Designing a nanobody against ClpS

How can a binder hold a surface that mixes hydrophobic helical patches, charged side chains and exposed backbone? It needs nonpolar groups to cover the patches and well-placed polar partners for the rest. That is the problem posed by this site on ClpS, the ATP-dependent Clp protease adapter protein from Paracoccaceae.

Target sequence: MSEKVVLLPKTATRSAPARPALHRVLLVNDDFTPRDFVVTVLGAVFRMGPERARGVMLTAHRRGCCVVAVFTREVAETKAGQATAMGTRAGYPLRFTTEPEC

Starting nanobody: DVQLVESGGGSVQAGGSLRLSCAASGKTFSIFAMGWFRQAPGKEREGVAAGIRGSTRTYYADSVKGRFTVSLDNAENTVYLQMNSLKPEDTALYYCAAEVVGGPGEWLAENVDYWGQGTQVTVSS

Predicted structure:
């Protein structure tokens, strides 16, 4: 079989805009929200598999908080708000916050 | 994806009882809430009852409080609706529903991510 060489140069465009600053979403530990509920929220909002979600929850327990994801500012704030609201509807003090990714 | 399959519908006389079941399959670990809506002919679909996974919080429409009980079996990803003291006004197509990403408000159709095909409940006088 002979090799094929495909040369598709992209059209260069002039662009100088700074990229939006990224923000991390943090799970804040609390002593009242059940572990399985936290796993459910992490799966639903952040599409996190159950094994990774349990790891995040355990880190938050040990260290007070854990980074769960990084997004642009608007997306990070929206997802943190959604996740926190799910806790509120369930009657738990579950809290997600955002901060700049340095 | 999530698939929802209802069962348990049927016909019963007023004052009777029925128990609906709905099993979820697929990517179910992220389901936040499961519950029931109903739609009578010529009417809009309305929320009936729902439970939140991992919580004791429930929702009931005022018209069913004290007569209907919703329960979740997290191990089997199944929601049940026990309907007691049934009235002819309860006649409707009952839909199982699942909410994955929750939002503000309690049990609203616009927040539902997955619907079942519905099971008919008919209550005769």
């Amino acid at each position: 079989m002979s090799e094929k060489v495909v040369l598709l140069p992209k059209t260069a465009t002039r662009s100088a805009p700074a990229r939006p600053a990224l923000h991390r979403v943090l799970l804040v530990n609390d002593d009242f929200t059940p572990r399985d509920f936290v796993v459910t929220v992490l799966g639903a909002v952040f599409r996190m598999g159950p094994e990774r979600a349990r790891g995040v929850m355990l880190t938050a327990h040990r260290r007070g908080c854990c980074v769960v994801a990084v997004f642009t500012r608007e997306v990070a704030e929206t997802k943190a708000g959604q996740a926190t609201a799910m806790g509120t509807r369930a009657g738990y003090p579950l809290r997600f916050t955002t901060e700049p990714e340095c | 994806d999530v698939q929802l399959v209802e069962s348990g519908g049927g016909s019963v006389q007023a004052g009777g009882s029925l128990r609906l079941s709905c099993a979820a399959s697929g990517k179910t670990f992220s389901i936040f809430a499961m519950g029931w809506f109903r739609q009578a002919p010529g009417k809009e679909r309305e929320g009936v009852a729902a439970g939140i996974r991992g919580s004791t919080r429930t929702y009931y429409a005022d018209s069913v409080k004290g007569r209907f009980t919703v329960s979740l079996d997290n191990a089997e990803n199944t929601v049940y609706l026990q309907m007691n003291s049934l009235k002819p006004e309860d006649t409707a197509l009952y839909y199982c529903a699942a909410e994955v990403v929750g939002g503000p408000g309690e049990w609203l159709a616009e927040n539902v991510d997955y619907w079942g095909q519905g099971t008919q409940v008919t209550v005769s006088s």

Numbering runs sequentially along each chain, without an antibody scheme. All structures and effects on binding described here come from computation, not experiment. Each variant is built from and compared with the parent sequence, the best design up to that point.

What do p.Ser30Arg and p.Val101Thr do together? The variant comes out far behind in the prediction. In the parent, binder Ser30 in CDR1 rests against target Ala44, and Val101 in CDR3 against target Gln82. Added bulk at 30 or polarity at 101 could disturb these contacts, but the variant has no reliable pose to check.

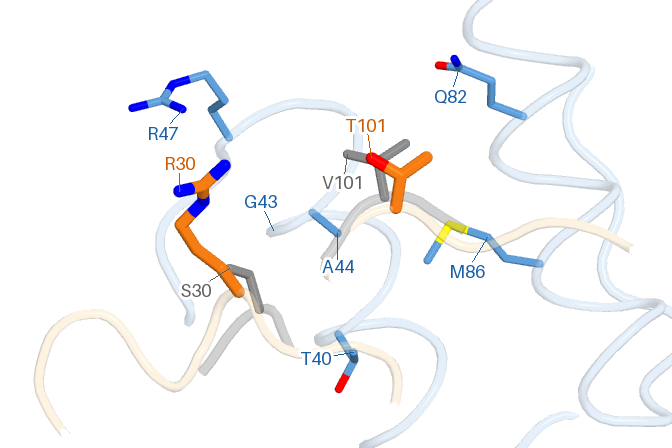
Substitutions p.Ser30Arg and p.Val101Thr, overlaid on the parent pose near target Ala44 and Gln82, with old side chains gray, new ones orange and target residues blue. Dashes in these pictures mark polar contacts in a single prediction; the description keeps to bonds found in a majority of the models.

How does CDR2 take p.Gly54Ser with p.Ser55Thr? The prediction puts this pair far behind. The parent's Gly54 backbone hydrogen-bonds to target Tyr92, while Ser55 bonds to the backbone of target Ala90 and lies against Ala90 and Tyr92. Threonine keeps the hydroxyl, but its methyl may crowd this spot; the new placement is uncertain.

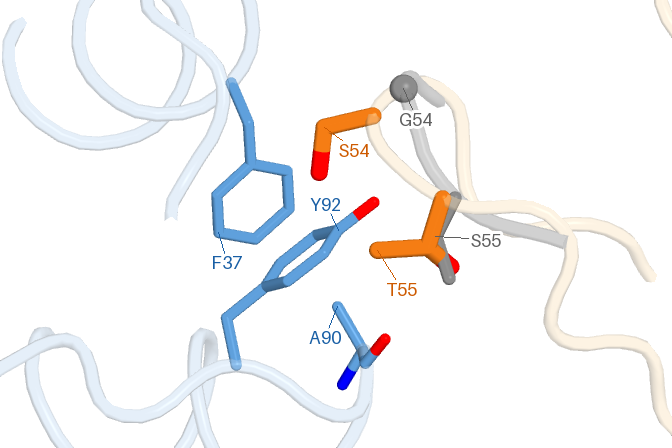
Substitutions p.Gly54Ser and p.Ser55Thr on the parent pose, beside target Phe37, Ala90 and Tyr92.

What about p.Arg57Ile with p.Gly103Phe? This variant comes out behind in the prediction, with no dependable pose. Binder Arg57 originally lies along target Ala90 and Gly91, and the Gly103 backbone hydrogen-bonds to target Arg89. Isoleucine lacks arginine's reach and charge, and phenylalanine restricts the backbone, so either could contribute.

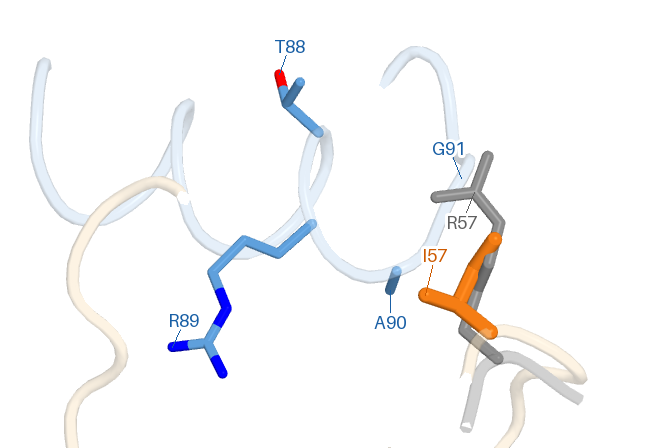
Substitution p.Arg57Ile near target Arg89, Ala90 and Gly91.

How do the aromatic substitutions p.Glu99Tyr and p.Val101Phe fare? They land far behind in the prediction. Binder Glu99 forms a salt bridge with target Arg89, which neutral tyrosine cannot reproduce, and Phe101 brings a ring where valine met target Gln82. The lost charge is a plausible cause, though no trustworthy pose confirms it.

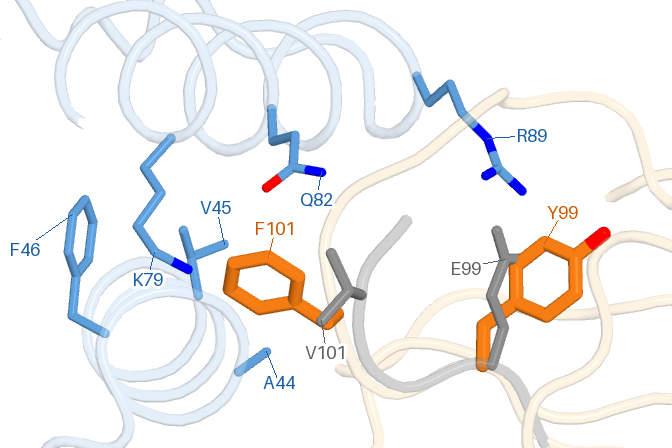
Substitutions p.Glu99Tyr and p.Val101Phe on the parent pose, near target Val45, Gln82 and Arg89.

What happens with p.Ser30Asn and p.Val101Ile? The prediction is about level with the parent, which is retained. Binder Asn30 touches target Ala44 as serine did, and Ile101 keeps target Gln82 while also reaching Val45. These modest enlargements seem to fit without adding a net benefit.

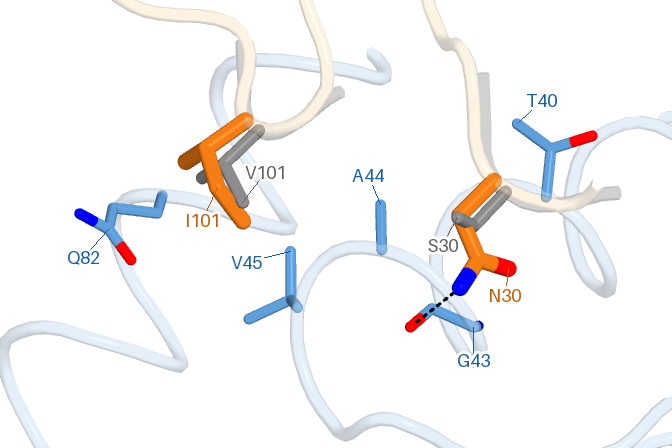
Substitutions p.Ser30Asn and p.Val101Ile beside target Ala44, Val45 and Gln82.

Where does p.Ser55Asn with p.Gly103Ile stand? It falls far behind in the prediction and cannot be placed with confidence. Both original residues make hydrogen bonds, Ser55 to the target's Ala90 backbone and Gly103 to its Arg89. A longer amide and a branched side chain may each upset that geometry.

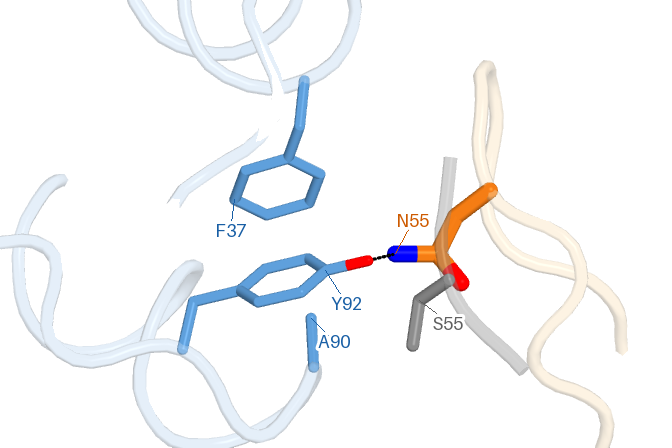
Substitution p.Ser55Asn near target Phe37, Ala90 and Tyr92.

What follows from p.Arg53Thr with p.Arg57Glu? The variant comes out far behind in the prediction, its pose unresolved. In the parent, Arg53 only grazes target Phe37 and Thr40, while Arg57 covers target Ala90 and Gly91. CDR2 becomes much more negative, which may suit the site poorly, and loses two long side chains.

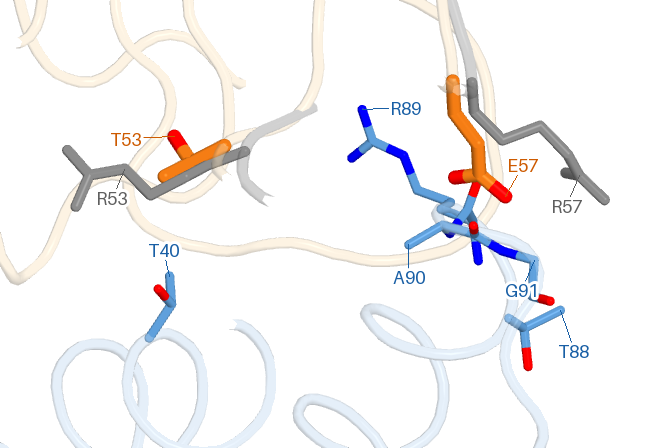
Substitutions p.Arg53Thr and p.Arg57Glu on the parent pose, near target Thr40, Ala90 and Gly91.

And p.Phe32Leu with p.Ser55Asn? The prediction leaves them far behind, without a credible pose. The ring of binder Phe32 in CDR1 sits among target Phe37, Met86 and Arg89, a patch that leucine would probably cover less fully. Asn55 also alters the hydrogen-bonding partner of target Ala90, so the cost cannot be assigned.

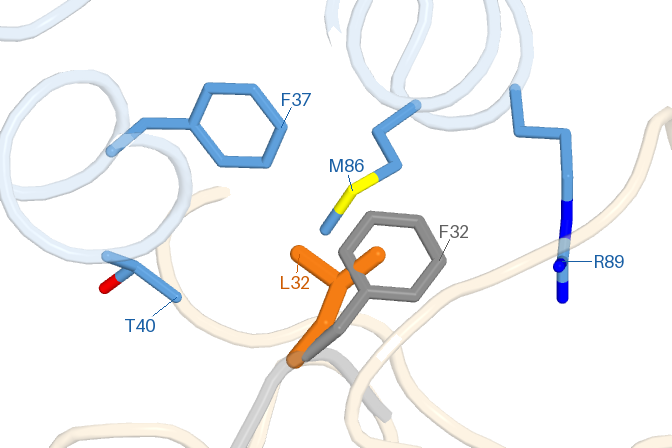
Substitution p.Phe32Leu on the parent pose, among target Phe37, Met86 and Arg89.

What is the effect of p.Phe29Tyr with p.Gly102Asp? This pair ends up far behind in the prediction. The parent's Phe29 just brushes target Thr40, and Gly102 skims target Gln82, Met86 and Arg89. Such light contacts do not explain the drop, and the variant offers no firm pose.

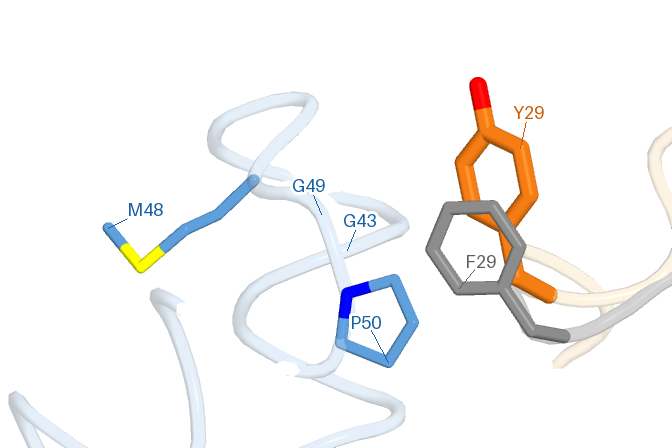
Substitution p.Phe29Tyr on the parent pose, near target Gly43, Met48 and Pro50.

How does p.Phe29Asn fare alongside p.Ser55Met? It comes out far behind in the prediction, again with uncertain placement. Asparagine removes the ring near target Thr40, and methionine has no hydroxyl to offer the target's Ala90 backbone. The latter is the more obvious chemical loss, but it is not tested alone.

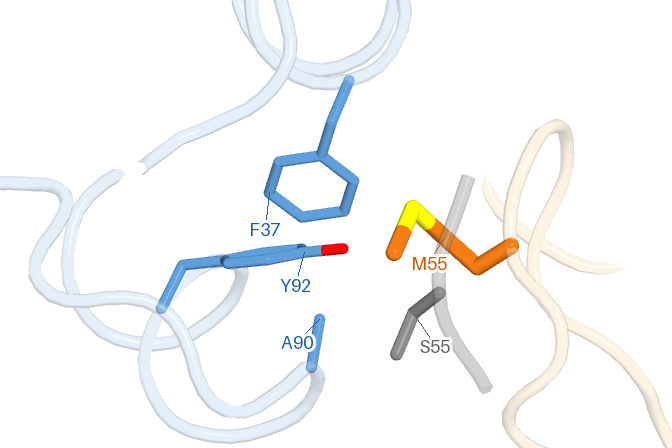
Substitution p.Ser55Met near target Phe37, Ala90 and Tyr92.

What if p.Ser55Met is paired with p.Val101Tyr? The prediction places this variant far behind, and no pose is convincing. The serine hydroxyl that bonded to target Ala90 is again gone, and a large ring replaces valine beside target Gln82. The repeated losses with position 55 altered suggest a preference for serine.

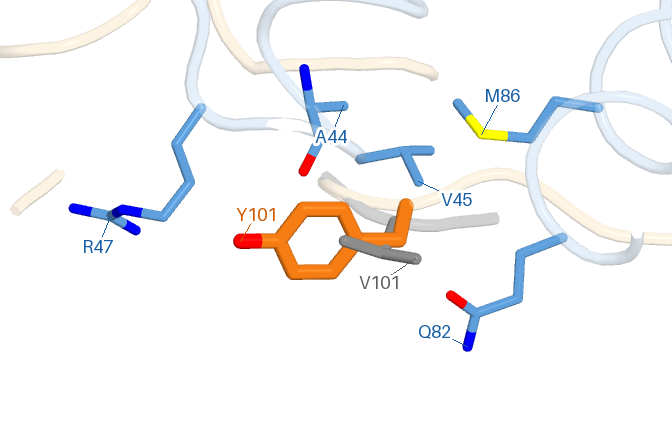
Substitution p.Val101Tyr on the parent pose, near target Val45, Gln82 and Met86.

What do p.Ser30Gly and p.Gly54His bring? They come out far ahead in the prediction, and both enter the parent sequence. Binder His54 keeps the backbone hydrogen bond to target Tyr92 and sets its ring against target Asp36 and Phe37, a polar and aromatic pairing that suits histidine. Gly30 trades serine's contact with target Ala44 for a light touch along Thr40, Gly43 and Ala44, while binder Phe29 gains contact with target Val39 and Gly43. Glycine may let CDR1 settle closer, though the two substitutions cannot be separated.

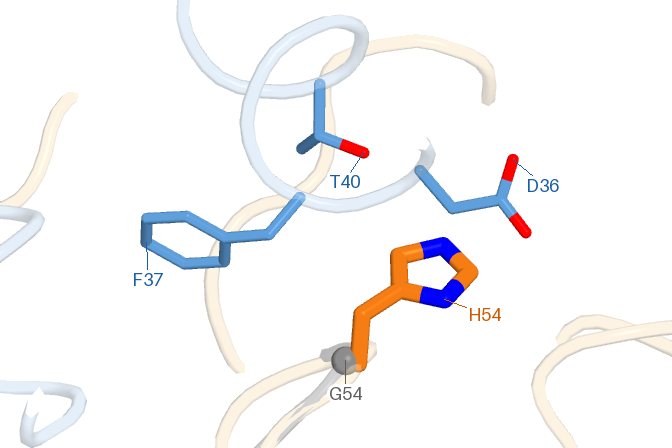
Substitution p.Gly54His beside target Asp36, Phe37 and Thr40.

How does the new parent respond to p.Phe32Trp with p.Gly105Gln? The variant drops far behind in the prediction and lacks a reliable pose. Tryptophan may be too large for the space Phe32 fills among target Phe37, Met86 and Arg89. Glutamine could also strain CDR3 where the Gly105 backbone hydrogen-bonds to Arg89.

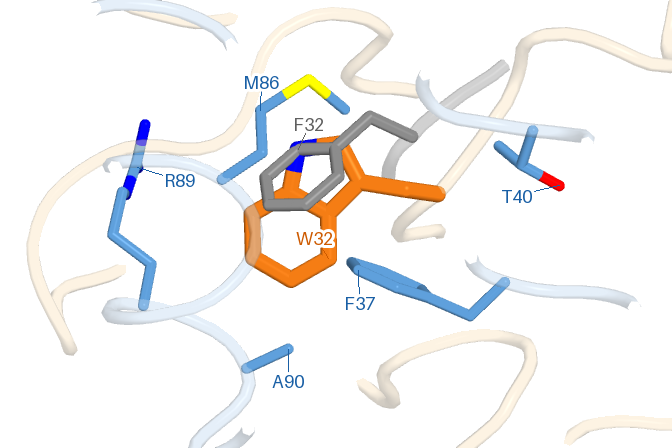
Substitution p.Phe32Trp among target Phe37, Met86 and Arg89.

What comes of p.Asn111Gln with p.Val112Ile in CDR3? The pair comes out ahead in the prediction and is carried forward. Neither original residue touches the target consistently. The longer Gln111 just reaches target Arg89, and Ile112 still makes no stable contact, so the contacts explain little; an effect on loop shape is possible.

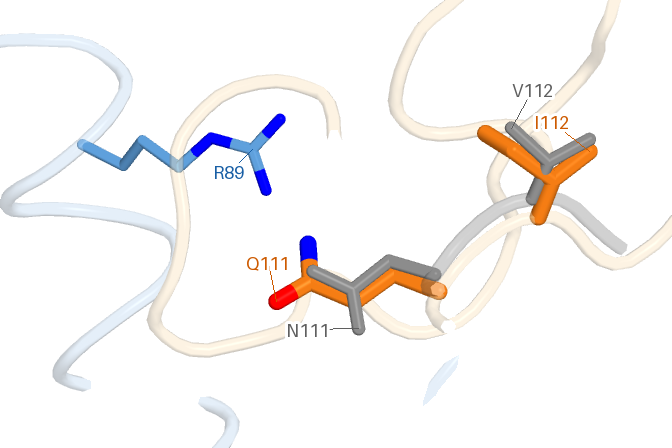
Substitutions p.Asn111Gln and p.Val112Ile, with target Arg89.

How about p.Phe29Val with p.Gly103Phe? The prediction ranks this far behind. The parent's Phe29 now nestles among target Val39, Gly43, Pro50 and Ala53; valine keeps only Pro50 and adds a backbone hydrogen bond to Thr40. Phe103 preserves the backbone bond to target Arg89, and binder Val101 gains target Ala44 and Gln82. The lost ring contacts are thus the likelier cause.

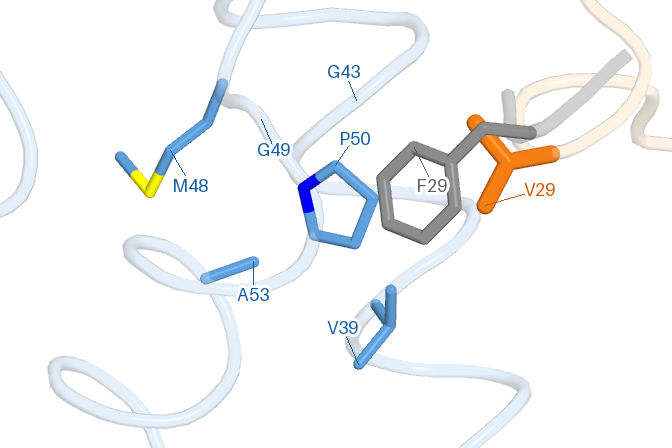
Substitution p.Phe29Val near target Val39, Gly43, Pro50 and Ala53.

What results from p.Phe29Leu with p.Arg53Pro? They come out far behind in the prediction. Leu29 holds none of the ring's contacts, and Pro53 gives up arginine's faint touch on target Phe37 and Thr40. Binder Ile52 loses target Arg89 and gains Phe37, suggesting that CDR2 shifts as well, perhaps because proline constrains its backbone.

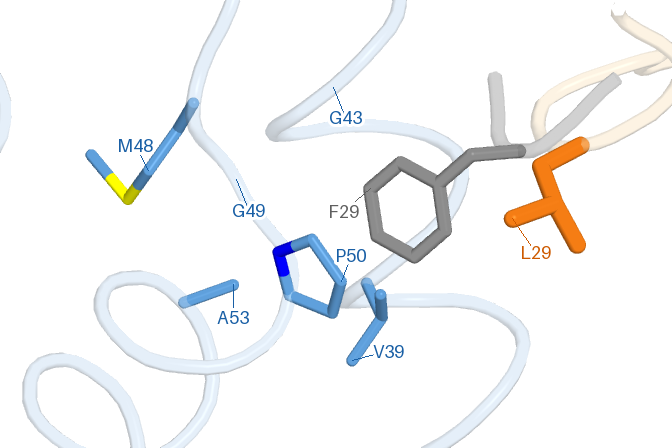
Substitution p.Phe29Leu near target Val39, Gly43, Pro50 and Ala53.

Where do p.Phe32Ile and p.Arg57Lys leave the design? It trails far behind in the prediction. Ile32 keeps target Phe37 and Met86 but exchanges Arg89 for Thr40, and binder Phe29 loses target Ala53. Lys57 retains only target Ala90, losing Gly91 and the hydrogen bond that this parent's Arg57 makes to the Arg89 backbone. Positive charge alone apparently cannot reproduce arginine's contacts.

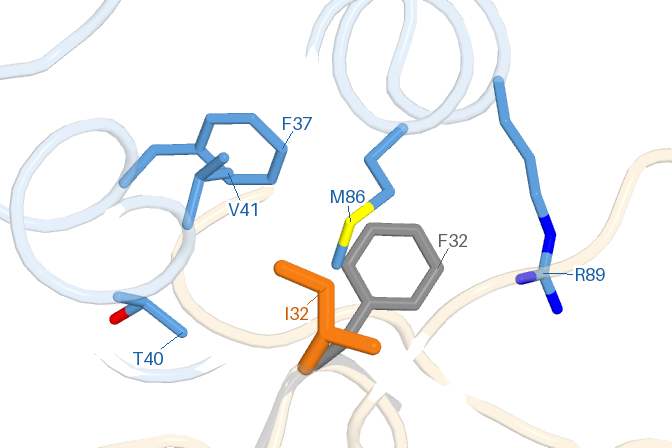
Substitution p.Phe32Ile among target Phe37, Thr40, Met86 and Arg89.

What happens with p.Phe29Trp and p.Arg57Leu? The variant comes out behind in the prediction. Trp29 hydrogen-bonds to the target's Met48 backbone and, through its own backbone, to Thr40; it lies against Gly49 and Pro50 but leaves Val39, Gly43 and Ala53. Leu57 touches only target Ala90, and binder Ser55 loses its bond to that residue's backbone. The new contacts, including binder Val101 with target Gln82, seem not to repay these losses.

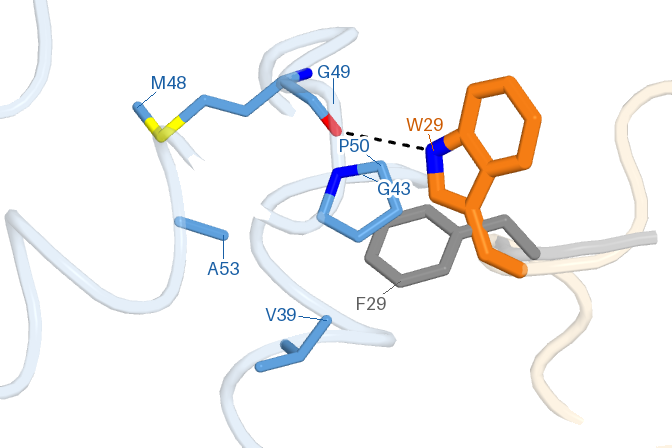
Substitution p.Phe29Trp near target Val39, Met48, Gly49 and Pro50.

Which design is best overall? It carries p.Ser30Gly, p.Gly54His, p.Asn111Gln and p.Val112Ile, comes out far ahead of the start in the prediction, and has a confidently modelled interface.

Final nanobody: DVQLVESGGGSVQAGGSLRLSCAASGKTFGIFAMGWFRQAPGKEREGVAAGIRHSTRTYYADSVKGRFTVSLDNAENTVYLQMNSLKPEDTALYYCAAEVVGGPGEWLAEQIDYWGQGTQVTVSS

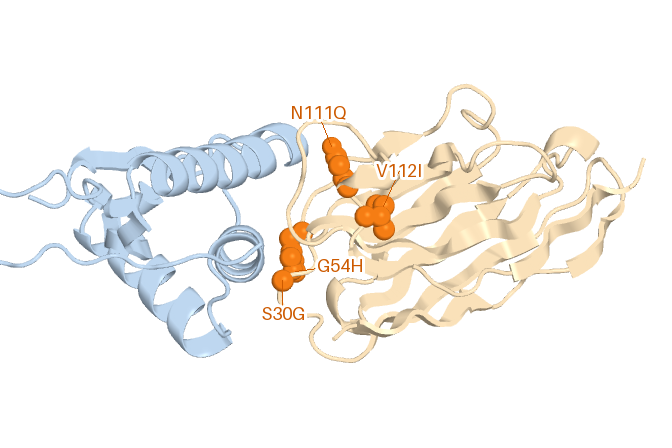
The whole final complex, with the target pale blue, the binder pale orange and side chains that differ from the start as orange spheres.

What does this target want from a binder? Since substitutions come in pairs, individual preferences are inferences. The predictions favor surrounding target Arg89 with an acidic side chain at binder position 99, backbone hydrogen bonds from Gly103 and Gly105, and nonpolar contact from Phe32 and Ile52. They favor phenylalanine at 29, against target Val39, Gly43, Pro50 and Ala53, and at 32, against Phe37 and Met86, with Val100 covering target Ala44. In CDR2 they favor Ser55 and Arg57 for bonding to the backbone of target Ala90 and Arg89, respectively. Histidine at 54, facing target Asp36 and Phe37, is favored together with glycine at 30, as is Gln111 together with Ile112. The changes they weigh against are resizing either phenylalanine, replacing Ser55 or Arg57, removing the charge at 99, placing a ring at 101, and adding side chains to the CDR3 glycines beside target Arg89.